# Fitting a minibinder to the strands and loops of a cyclase

How does a small protein grip a site made of exposed backbone and greasy side chains? Our target, a cyanobacterial cyclase, offers a strand whose amides and carbonyls need hydrogen-bond partners, beside a hydrophobic surface and an oily loop that need covering.

Target sequence: MPWRSSSSLTGSRVLPPRDRQGGKRIYQVGCKNFIIFSAQVEIYLQVTEIPSRQIQFRLESGTFENFSADLDLEDYSDGTLITYSVQATPTFPIPAVFIQQALQLEMPKNMQQMRLCLSRDNC

Starting binder, 67 residues: MEVRYNKEKGLLEFYKEEDGKEKYLALRMPPEYLAEFLEEFEGLSEEEQEEEAEDLVEFFFAFVEPN

In silico complex, binder last:
């Protein structure tokens, strides 16, 4: 049995609205040991629902410089397509290492160029 | 799962399609950490690399999925 969703998220709460315009707010804490690094995250999110179409998550504060997420719903005659998108800039020290799996297809050329650039700061 | 580095935007992008769901994760990556990541990540087996990427995607989406 995969139990990975419960091991990642160690706390989640719905918070009172910050003001009377009162969108839903959530507070979440997550912790995960990866093979090559560990992450600890605390995040406060503003949640906005557009009925039958979208749920938006926007960063109030946390261990991120930026965080935004959208859950989009599109109905078809035979089902519903759900599209999740997350964009994030963590501030926690992803342990000295960022993960670059994309480099599999373009990696021989781009990574060699990136390695050269990284040794000289910001090509 | 598909993973790419978008050099123009400085983003590490993950894309996964599963059972009527599309999941996209974009992480901004400072270039100075890339070489260290490659060294450690390339030391993993292909199976471990796939697992690590899957776990990262699931970790970030746990904060916004309804369960």
């Amino acid at each position: 049995m995969p139990w990975r969703s419960s091991s990642s998220l160690t706390g989640s709460r719905v918070l009172p609205p910050r003001d009377r315009q009162g969108g839903k707010r959530i507070y979440q804490v997550g912790c995960k040991n990866f093979i090559i690094f560990s992450a600890q995250v605390e995040i406060y999110l503003q949640v906005t629902e557009i009925p039958s179409r979208q749920i938006q998550f926007r960063l109030e504060s946390g261990t991120f410089e930026n965080f935004s997420a959208d859950l989009d719903l599109e109905d078809y005659s035979d089902g519903t397509l759900i599209t999740y998108s997350v964009q994030a800039t963590p501030t926690f020290p992803i342990p000295a290492v960022f993960i670059q799996q994309a480099l599999q297809l373009e990696m021989p050329k781009n990574m060699q160029q990136m390695r050269l650039c990284l040794s000289r700061d910001n090509c | 799962m598909e993973v790419r580095y978008n050099k123009e935007k400085g983003l590490l992008e993950f894309y996964k399609e599963e059972d009527g769901k599309e999941k996209y994760l974009a992480l901004r990556m400072p270039p100075e950490y890339l070489a260290e990541f490659l060294e450690e990540f390339e030391g993993l087996s292909e199976e471990e690399q796939e697992e690590e990427a899957e776990d990262l995607v699931e970790f970030f989406f746990a904060f916004v999925e309804p369960n």

The binder lays its third strand along target Ile82 to Ala88. Its second helix covers the hydrophobic surface, and both its helices meet the target loop from Phe34 to Phe37.

Every structure here is computed, and so is every verdict on whether binding rises, falls or holds; nothing is measured. Each variant is compared with the working design, the best so far. Mutations are always in the binder and come in pairs, which makes individual blame or credit uncertain.

## Tyr24 to Arg, Glu58 to Asp

Following these mutations, the target is predicted to be bound about as well as by the starting design, which we keep. Arg24 loses tyrosine's contact with target Ser85 but preserves the backbone hydrogen bonds to target Tyr84 and Val86. The shorter Asp58 gives up a salt bridge to target Arg4. Neither lost contact seems essential.

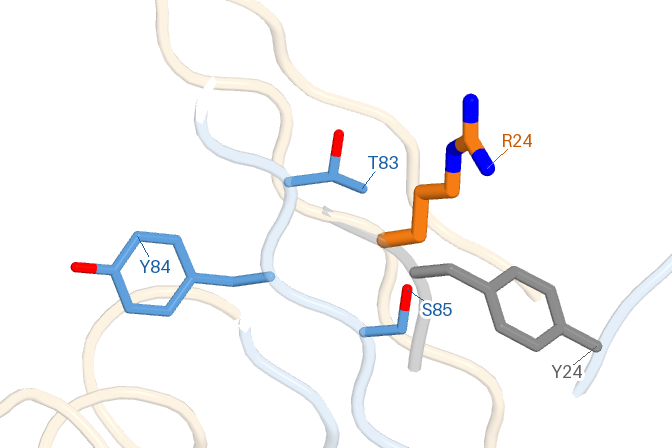
Tyr24 to Arg beside target Thr83, Tyr84 and Ser85, with the old side chain gray, the new one orange and target residues blue. In every panel, a dashed line is a polar contact in that particular model; only those that persist from model to model count as bonds in the text.

## Pro31 to Ala, Asp55 to Leu

Modeling suggests that the binder retains its affinity, so the working design stands. Position 31 has no lasting contact either way. Leu55 still lies against target Lys32 and Phe34, without aspartate's salt bridge to the lysine. Hydrophobic contact may compensate, or that charge pair may contribute little.

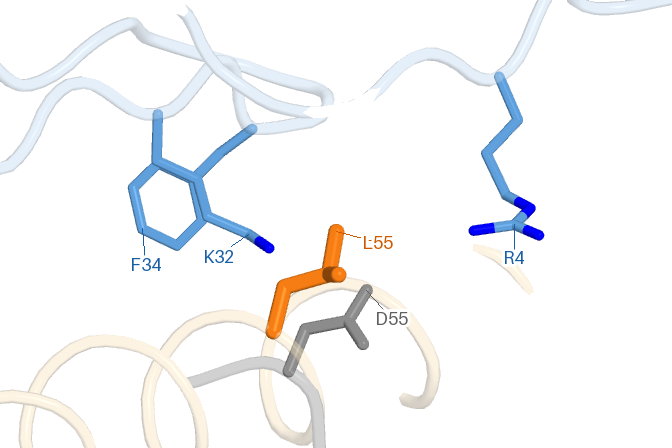
Asp55 to Leu with target Arg4, Lys32 and Phe34.

## Leu12 to Val, Leu38 to Ile

Given these mutations, the binder is expected to bind no differently, and we adopt neither. Leu12 touches target Ile99 and Leu38 touches target Met107; their beta-branched replacements lose these contacts as the binder repositions. Both appear peripheral.

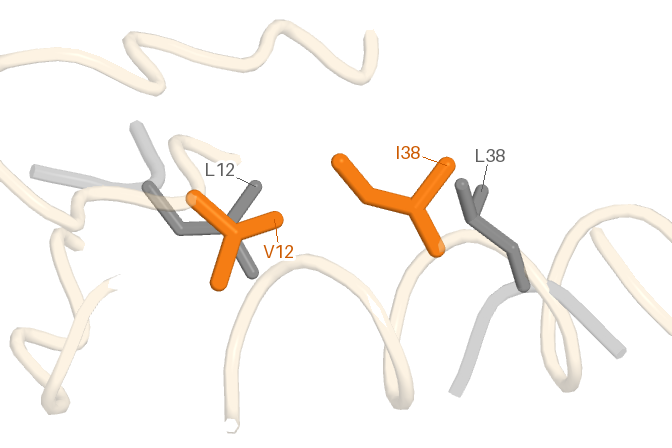
Leu12 to Val and Leu38 to Ile, with the old binder superimposed on the new pose and no target residue near enough to draw.

## Glu22 to Arg, Phe61 to Met

For this variant, predicted binding improves, and it becomes the working design. Arg22 keeps glutamate's contacts with target Leu81 and Thr83 and its backbone bonds to target Ile82 and Tyr84. Met61, like phenylalanine, rests against target Tyr84 and Val86. With the same partners throughout, the gain has no obvious source, though flexible methionine may fit more comfortably. The binder also shifts, bringing its Tyr5 to target Ala102 and its Phe14 to target Phe98.

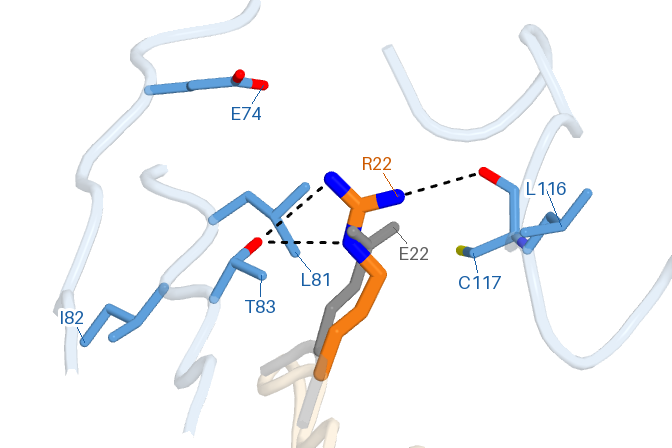
Glu22 to Arg among target residues including Glu74, Leu81, Ile82 and Thr83.

## Tyr15 to Arg, Val64 to Phe

With these mutations in place, predicted binding is weaker, and we discard them. Position 15 stays clear of the target. Val64 sits against target Phe57, Phe67 and Ala69, and phenylalanine additionally reaches target Leu45 and Val86. But the binder moves, losing contacts with target Phe98 and Ala102. The ring may be too bulky here, despite touching more.

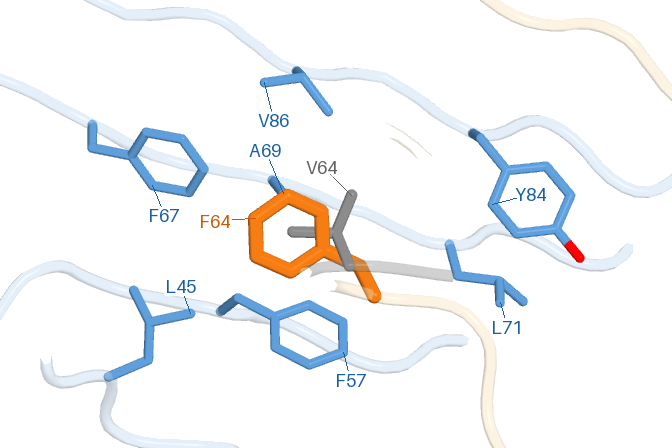
Val64 to Phe among target Leu45, Phe57, Phe67, Ala69, Leu71, Tyr84 and Val86.

## Glu52 to Gln, Met61 to Gln

Following these mutations, the target is expected to be bound less well, so neither is kept. Gln52 preserves the hydrogen bond to the backbone of target Ile35, though without glutamate's charge, and loses target Phe98. Gln61 keeps target Tyr84 but lets go of Val86. A polar amide is plausibly a poor substitute for methionine on this greasy surface.

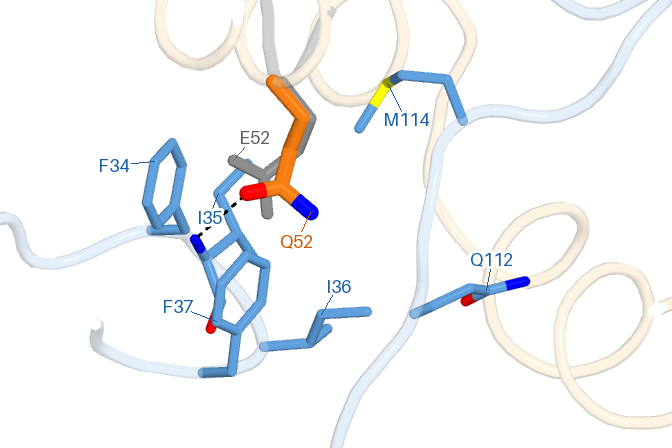
Glu52 to Gln near target Phe34 to Phe37, with the old binder superimposed on the new pose.

## Glu48 to Asp, Leu56 to Ile

Modeling suggests that the binder gains affinity, and we carry both mutations forward. Asp48 touches target Ile35, as glutamate does. Ile56 keeps target Phe34 and exchanges target Phe98 for Phe37, while the binder's own Phe37 settles against target Ile36 and Phe37. Closer wrapping of this loop may explain the gain. Contacts with target Phe98 and Ala102 vanish here too, so losing them need not be costly.

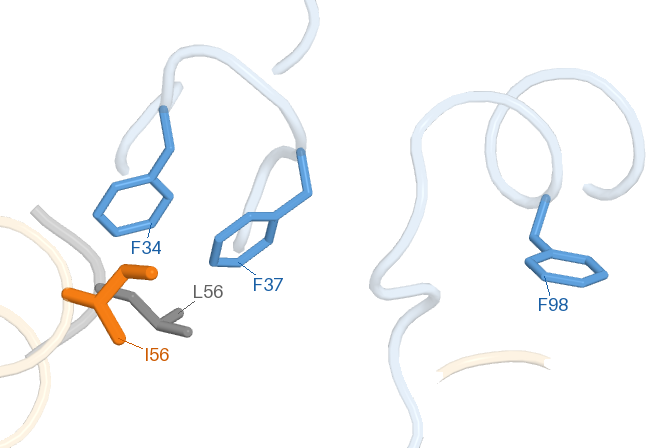
Leu56 to Ile with target Phe34, Phe37 and Phe98.

## Leu25 to Phe, Ala26 to Leu

Given this pair, the binder is predicted to bind worse, and we set it aside. Phe25 still meets target Val86. Leu26 still meets target Gln87 and keeps the backbone bonds to target Val86 and Ala88. The contacts do not explain the loss, although the binder shifts, perhaps to accommodate the extra bulk.

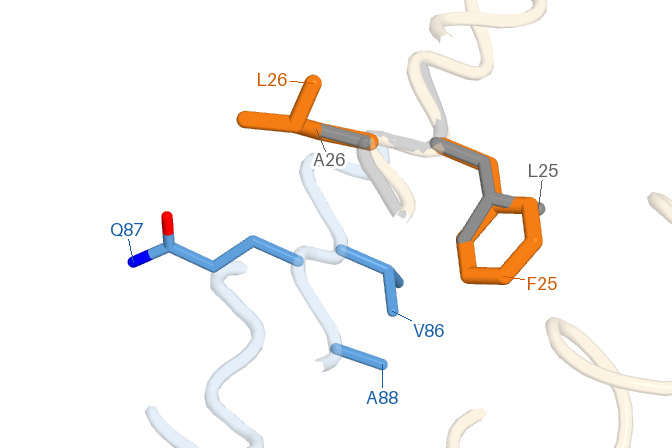
Leu25 to Phe and Ala26 to Leu along target Val86, Gln87 and Ala88.

## Lys21 to His, Met61 to Phe

For this variant, computed binding deteriorates, so the working design stays. His21 adds target Ile82 to the existing Tyr84 contact. Phe61 adds target Ser85 to Tyr84 and Val86, while binder Glu65 loses target Tyr84. The result fits a preference for methionine at 61, though histidine could be responsible.

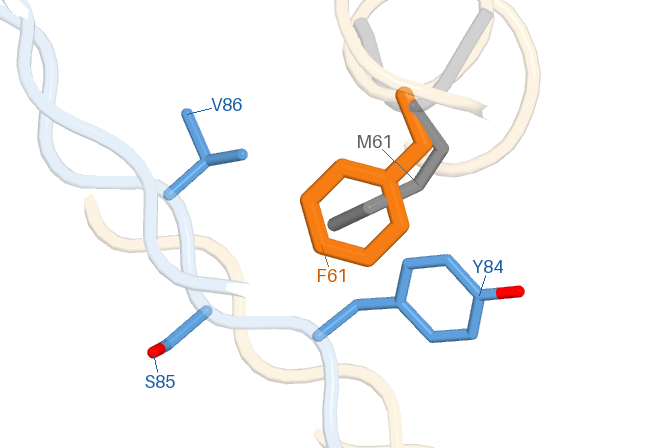
Met61 to Phe against target Tyr84, Ser85 and Val86.

## Phe41 to Leu, Phe59 to Arg

With these mutations in place, predicted binding is far weaker, and we reject them. No reliable bound arrangement emerges, so only the old contacts can guide us. Phe41 covers target Ile36, and Phe59 nestles among target Gly30, Cys31, Lys32, Phe34, Ala39 and Val41. Putting a positive charge into that largely nonpolar patch, beside a lysine, is the likelier problem.

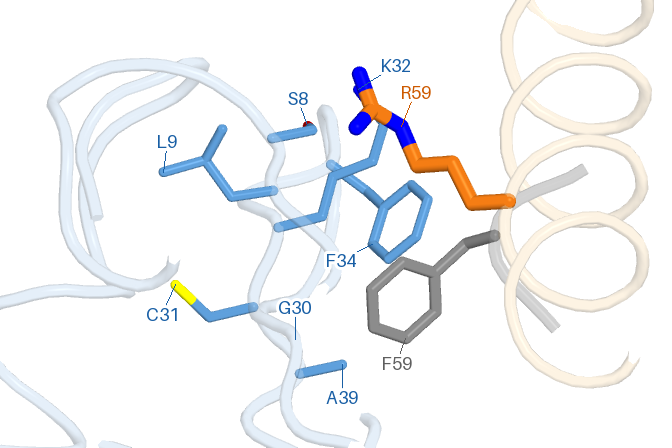
Phe59 to Arg near target Gly30, Cys31, Lys32, Phe34 and Ala39, with the variant superimposed on the earlier design's pose.

## Lys21 to Met, Arg22 to Tyr

Following these mutations, the target is predicted to be bound less well, and neither is adopted. Met21 still touches target Tyr84, and Tyr22 keeps arginine's backbone bonds and its contacts with target Leu81 and Thr83. Two positive charges disappear, but the contacts themselves offer no explanation.

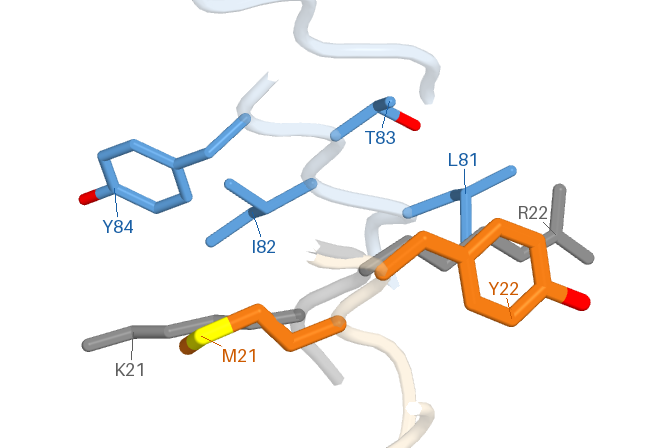
Lys21 to Met and Arg22 to Tyr along target Leu81 to Tyr84.

## Glu52 to Gln, Ile56 to Phe

Modeling suggests that the binder loses affinity, so we keep the working design. Glu52 hydrogen-bonds to the backbone of target Ile35 and Ile36; this time glutamine loses those bonds, along with the contact to target Phe34. Phe56 keeps target Phe34 and Phe37, but binder Leu44 slips off target Ile36. A carboxylate is a strong acceptor for backbone amides, and removing it may loosen the loop.

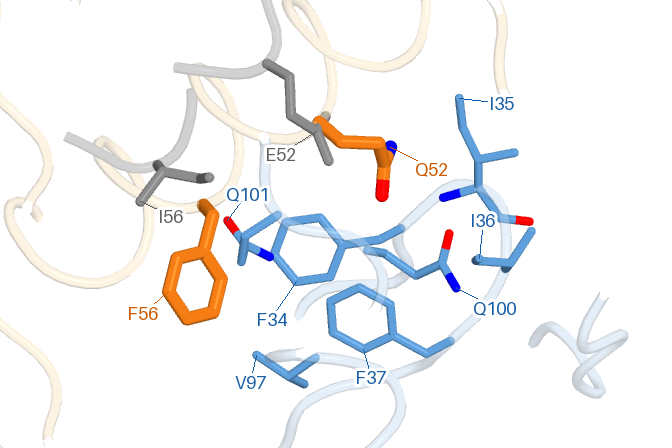
Glu52 to Gln and Ile56 to Phe near target Phe34 to Phe37, Val97, Gln100 and Gln101.

## Leu27 to Tyr, Asp55 to Ser

Given these mutations, the binder is expected to bind far worse, and we drop them. Leu27 only grazes target Ala88, whereas tyrosine reaches target Pro90. Ser55 keeps target Phe34 but loses Lys32. Leucine is tolerated at 55, so charge alone is an unlikely explanation. Serine's small size, its low helix propensity or the bulk of Tyr27 could each contribute.

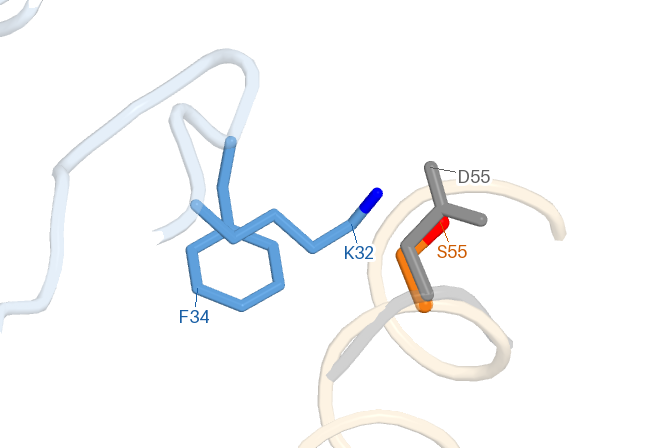
Asp55 to Ser with target Lys32 and Phe34.

## Phe37 to Arg, Glu52 to Ala

For this variant, modelled binding weakens, and the working design remains. Arg37 keeps target Ile36 but loses the aromatic contact with target Phe37. Ala52 cannot hydrogen-bond through its side chain and only brushes target Ile35. Both mutations reduce the hold on the same loop, which plausibly accounts for the loss.

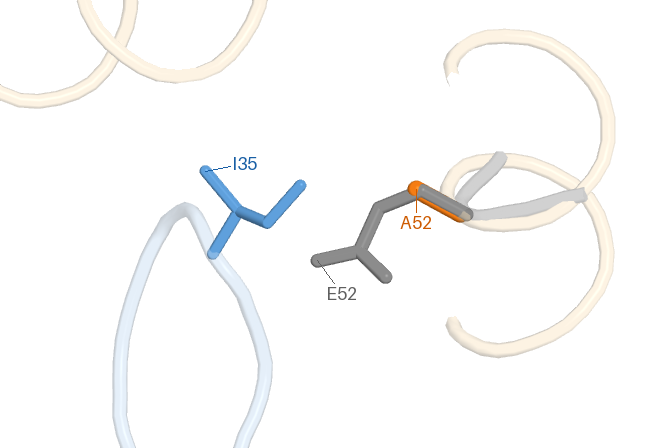
Glu52 to Ala beside target Ile35, with the old binder superimposed on the new pose.

## Phe37 to His, Phe41 to Tyr

With these mutations in place, predicted binding is weaker, so we leave them behind. His37 gains a hydrogen bond to the backbone of target Ile35 but loses target Phe37. Tyr41 stays on target Ile36. As the binder shifts, its Glu40, Leu44 and Asp48 lose loop contacts. The new bond apparently cannot repay the lost packing.

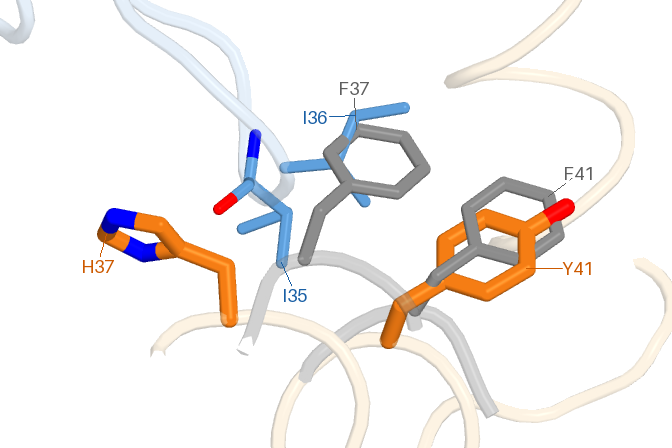
Phe37 to His and Phe41 to Tyr beside target Ile35 and Ile36, with the old binder superimposed on the new pose.

## Tyr24 to Asn, Tyr33 to Gln

Following these mutations, the target is expected to be bound better, and this becomes the working design. Asn24 preserves the strand pairing and trades the contact with target Ser85 for a side-chain hydrogen bond to the backbone of target Tyr84. Tyr33 only skims target Pro95, whereas glutamine lies against target Ile94 and bonds to its backbone. Binder Val64 also reaches target Leu71. Either amide may help by satisfying exposed backbone.

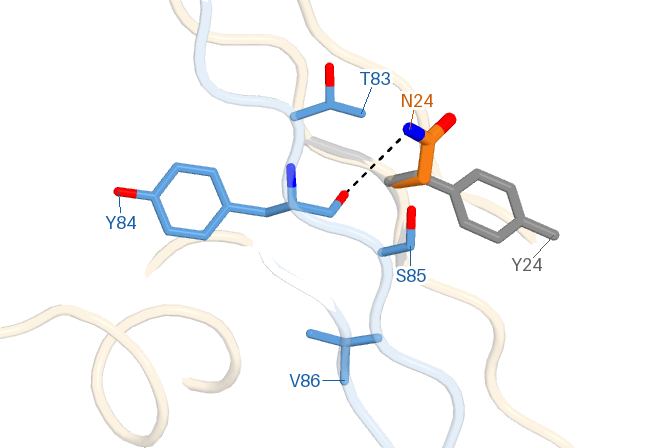
Tyr24 to Asn alongside target Thr83 to Val86.

## Leu25 to Val, Leu44 to Glu

Modeling suggests that the binder loses a great deal of affinity, and we reject the pair. The shorter Val25 scarcely reaches target Val86. Leu44 covers target Ile35 and Ile36, while glutamate keeps only Ile35 and brings a charge to this oily loop. Thinner hydrophobic cover in both places may explain the large drop.

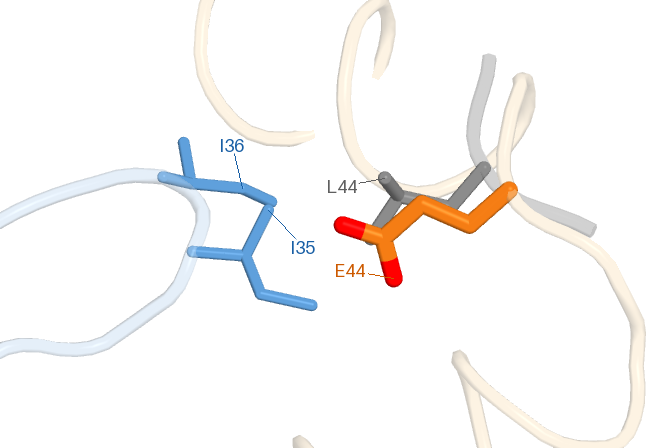
Leu44 to Glu with target Ile35 and Ile36.

## Lys21 to Ile, Glu42 to Gln

Given these mutations, the binder is predicted to bind much as before, so the working design is unchanged. Ile21 touches target Tyr84 as lysine does, and position 42 stays away from the target. Lysine's charge therefore looks dispensable. Binder Asn24 loses its extra hydrogen bond and Val64 loses target Leu71, so these may matter little too.

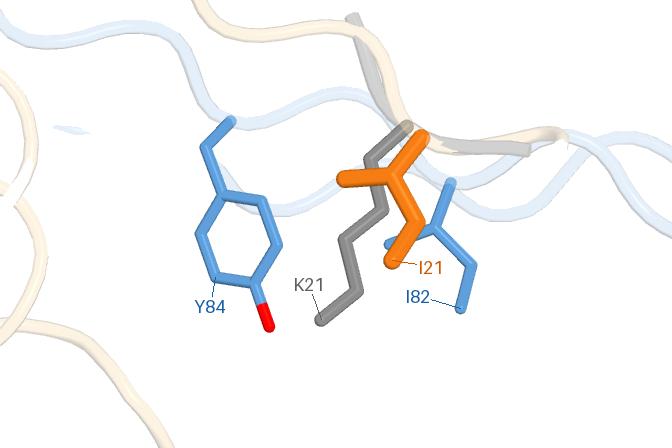
Lys21 to Ile with target Ile82 and Tyr84.

## Arg22 to Tyr, Phe63 to Tyr

For this variant, predicted binding deteriorates, and we keep neither mutation. Tyr22 again preserves arginine's contacts. Tyr63 still lies against target Gln28, Gly30 and Val41 and adds Leu9, but its backbone no longer bonds to target Gln28. That lost bond may matter, though Tyr22 also appears in the earlier unfavorable pair with Met21.

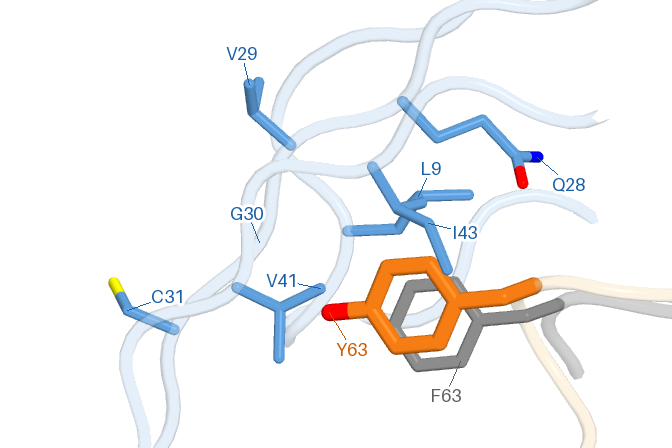
Phe63 to Tyr among target residues including Leu9, Gln28, Gly30, Val41 and Ile43.

## What this target wants from a binder

The best design carries Glu22 to Arg, Tyr24 to Asn, Tyr33 to Gln, Glu48 to Asp, Leu56 to Ile and Phe61 to Met. It is predicted to bind far better than the start, with a confidently modelled interface.

Final binder: MEVRYNKEKGLLEFYKEEDGKRKNLALRMPPEQLAEFLEEFEGLSEEDQEEEAEDIVEFFMAFVEPN

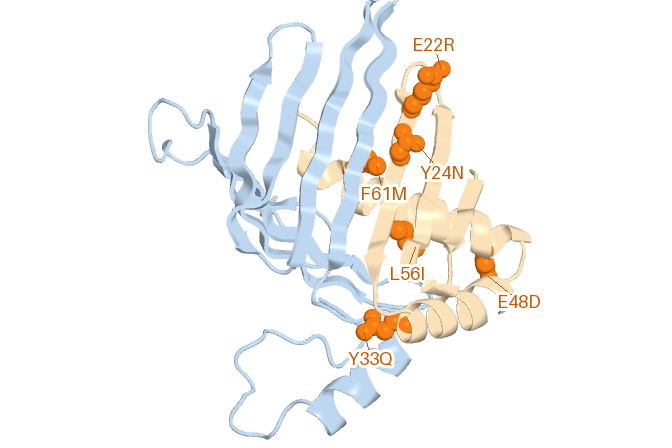
The final complex, with the target pale blue, the binder pale orange and side chains that differ from the start as orange spheres.

The predictions favor a strand that pairs with target Ile82 to Ala88 through the backbone of binder positions 20, 22, 24, 26 and 28. Along it, they favor arginine at 22, asparagine at 24, leucine at 25 and alanine at 26, while 21 also accepts isoleucine.

Over the hydrophobic surface, they favor phenylalanine at binder positions 59 and 63, flexible methionine at 61 and compact valine at 64. Around target Phe34 to Phe37, they favor a nonpolar cover from binder Phe37, Phe41, Leu44 and Ile56, with Asp48 alongside and Glu52 accepting backbone hydrogen bonds. Binder Gln33 offers a polar partner to the backbone of target Ile94.

With the caveat that every mutation has a companion, the predictions argue against charged or polar replacements in the hydrophobic cover, removing the carboxylate at 52, and new aromatic bulk at 22, 25, 27, 56 or 64. The starting salt bridges appear expendable, and touching more target residues is no guarantee of better predicted binding.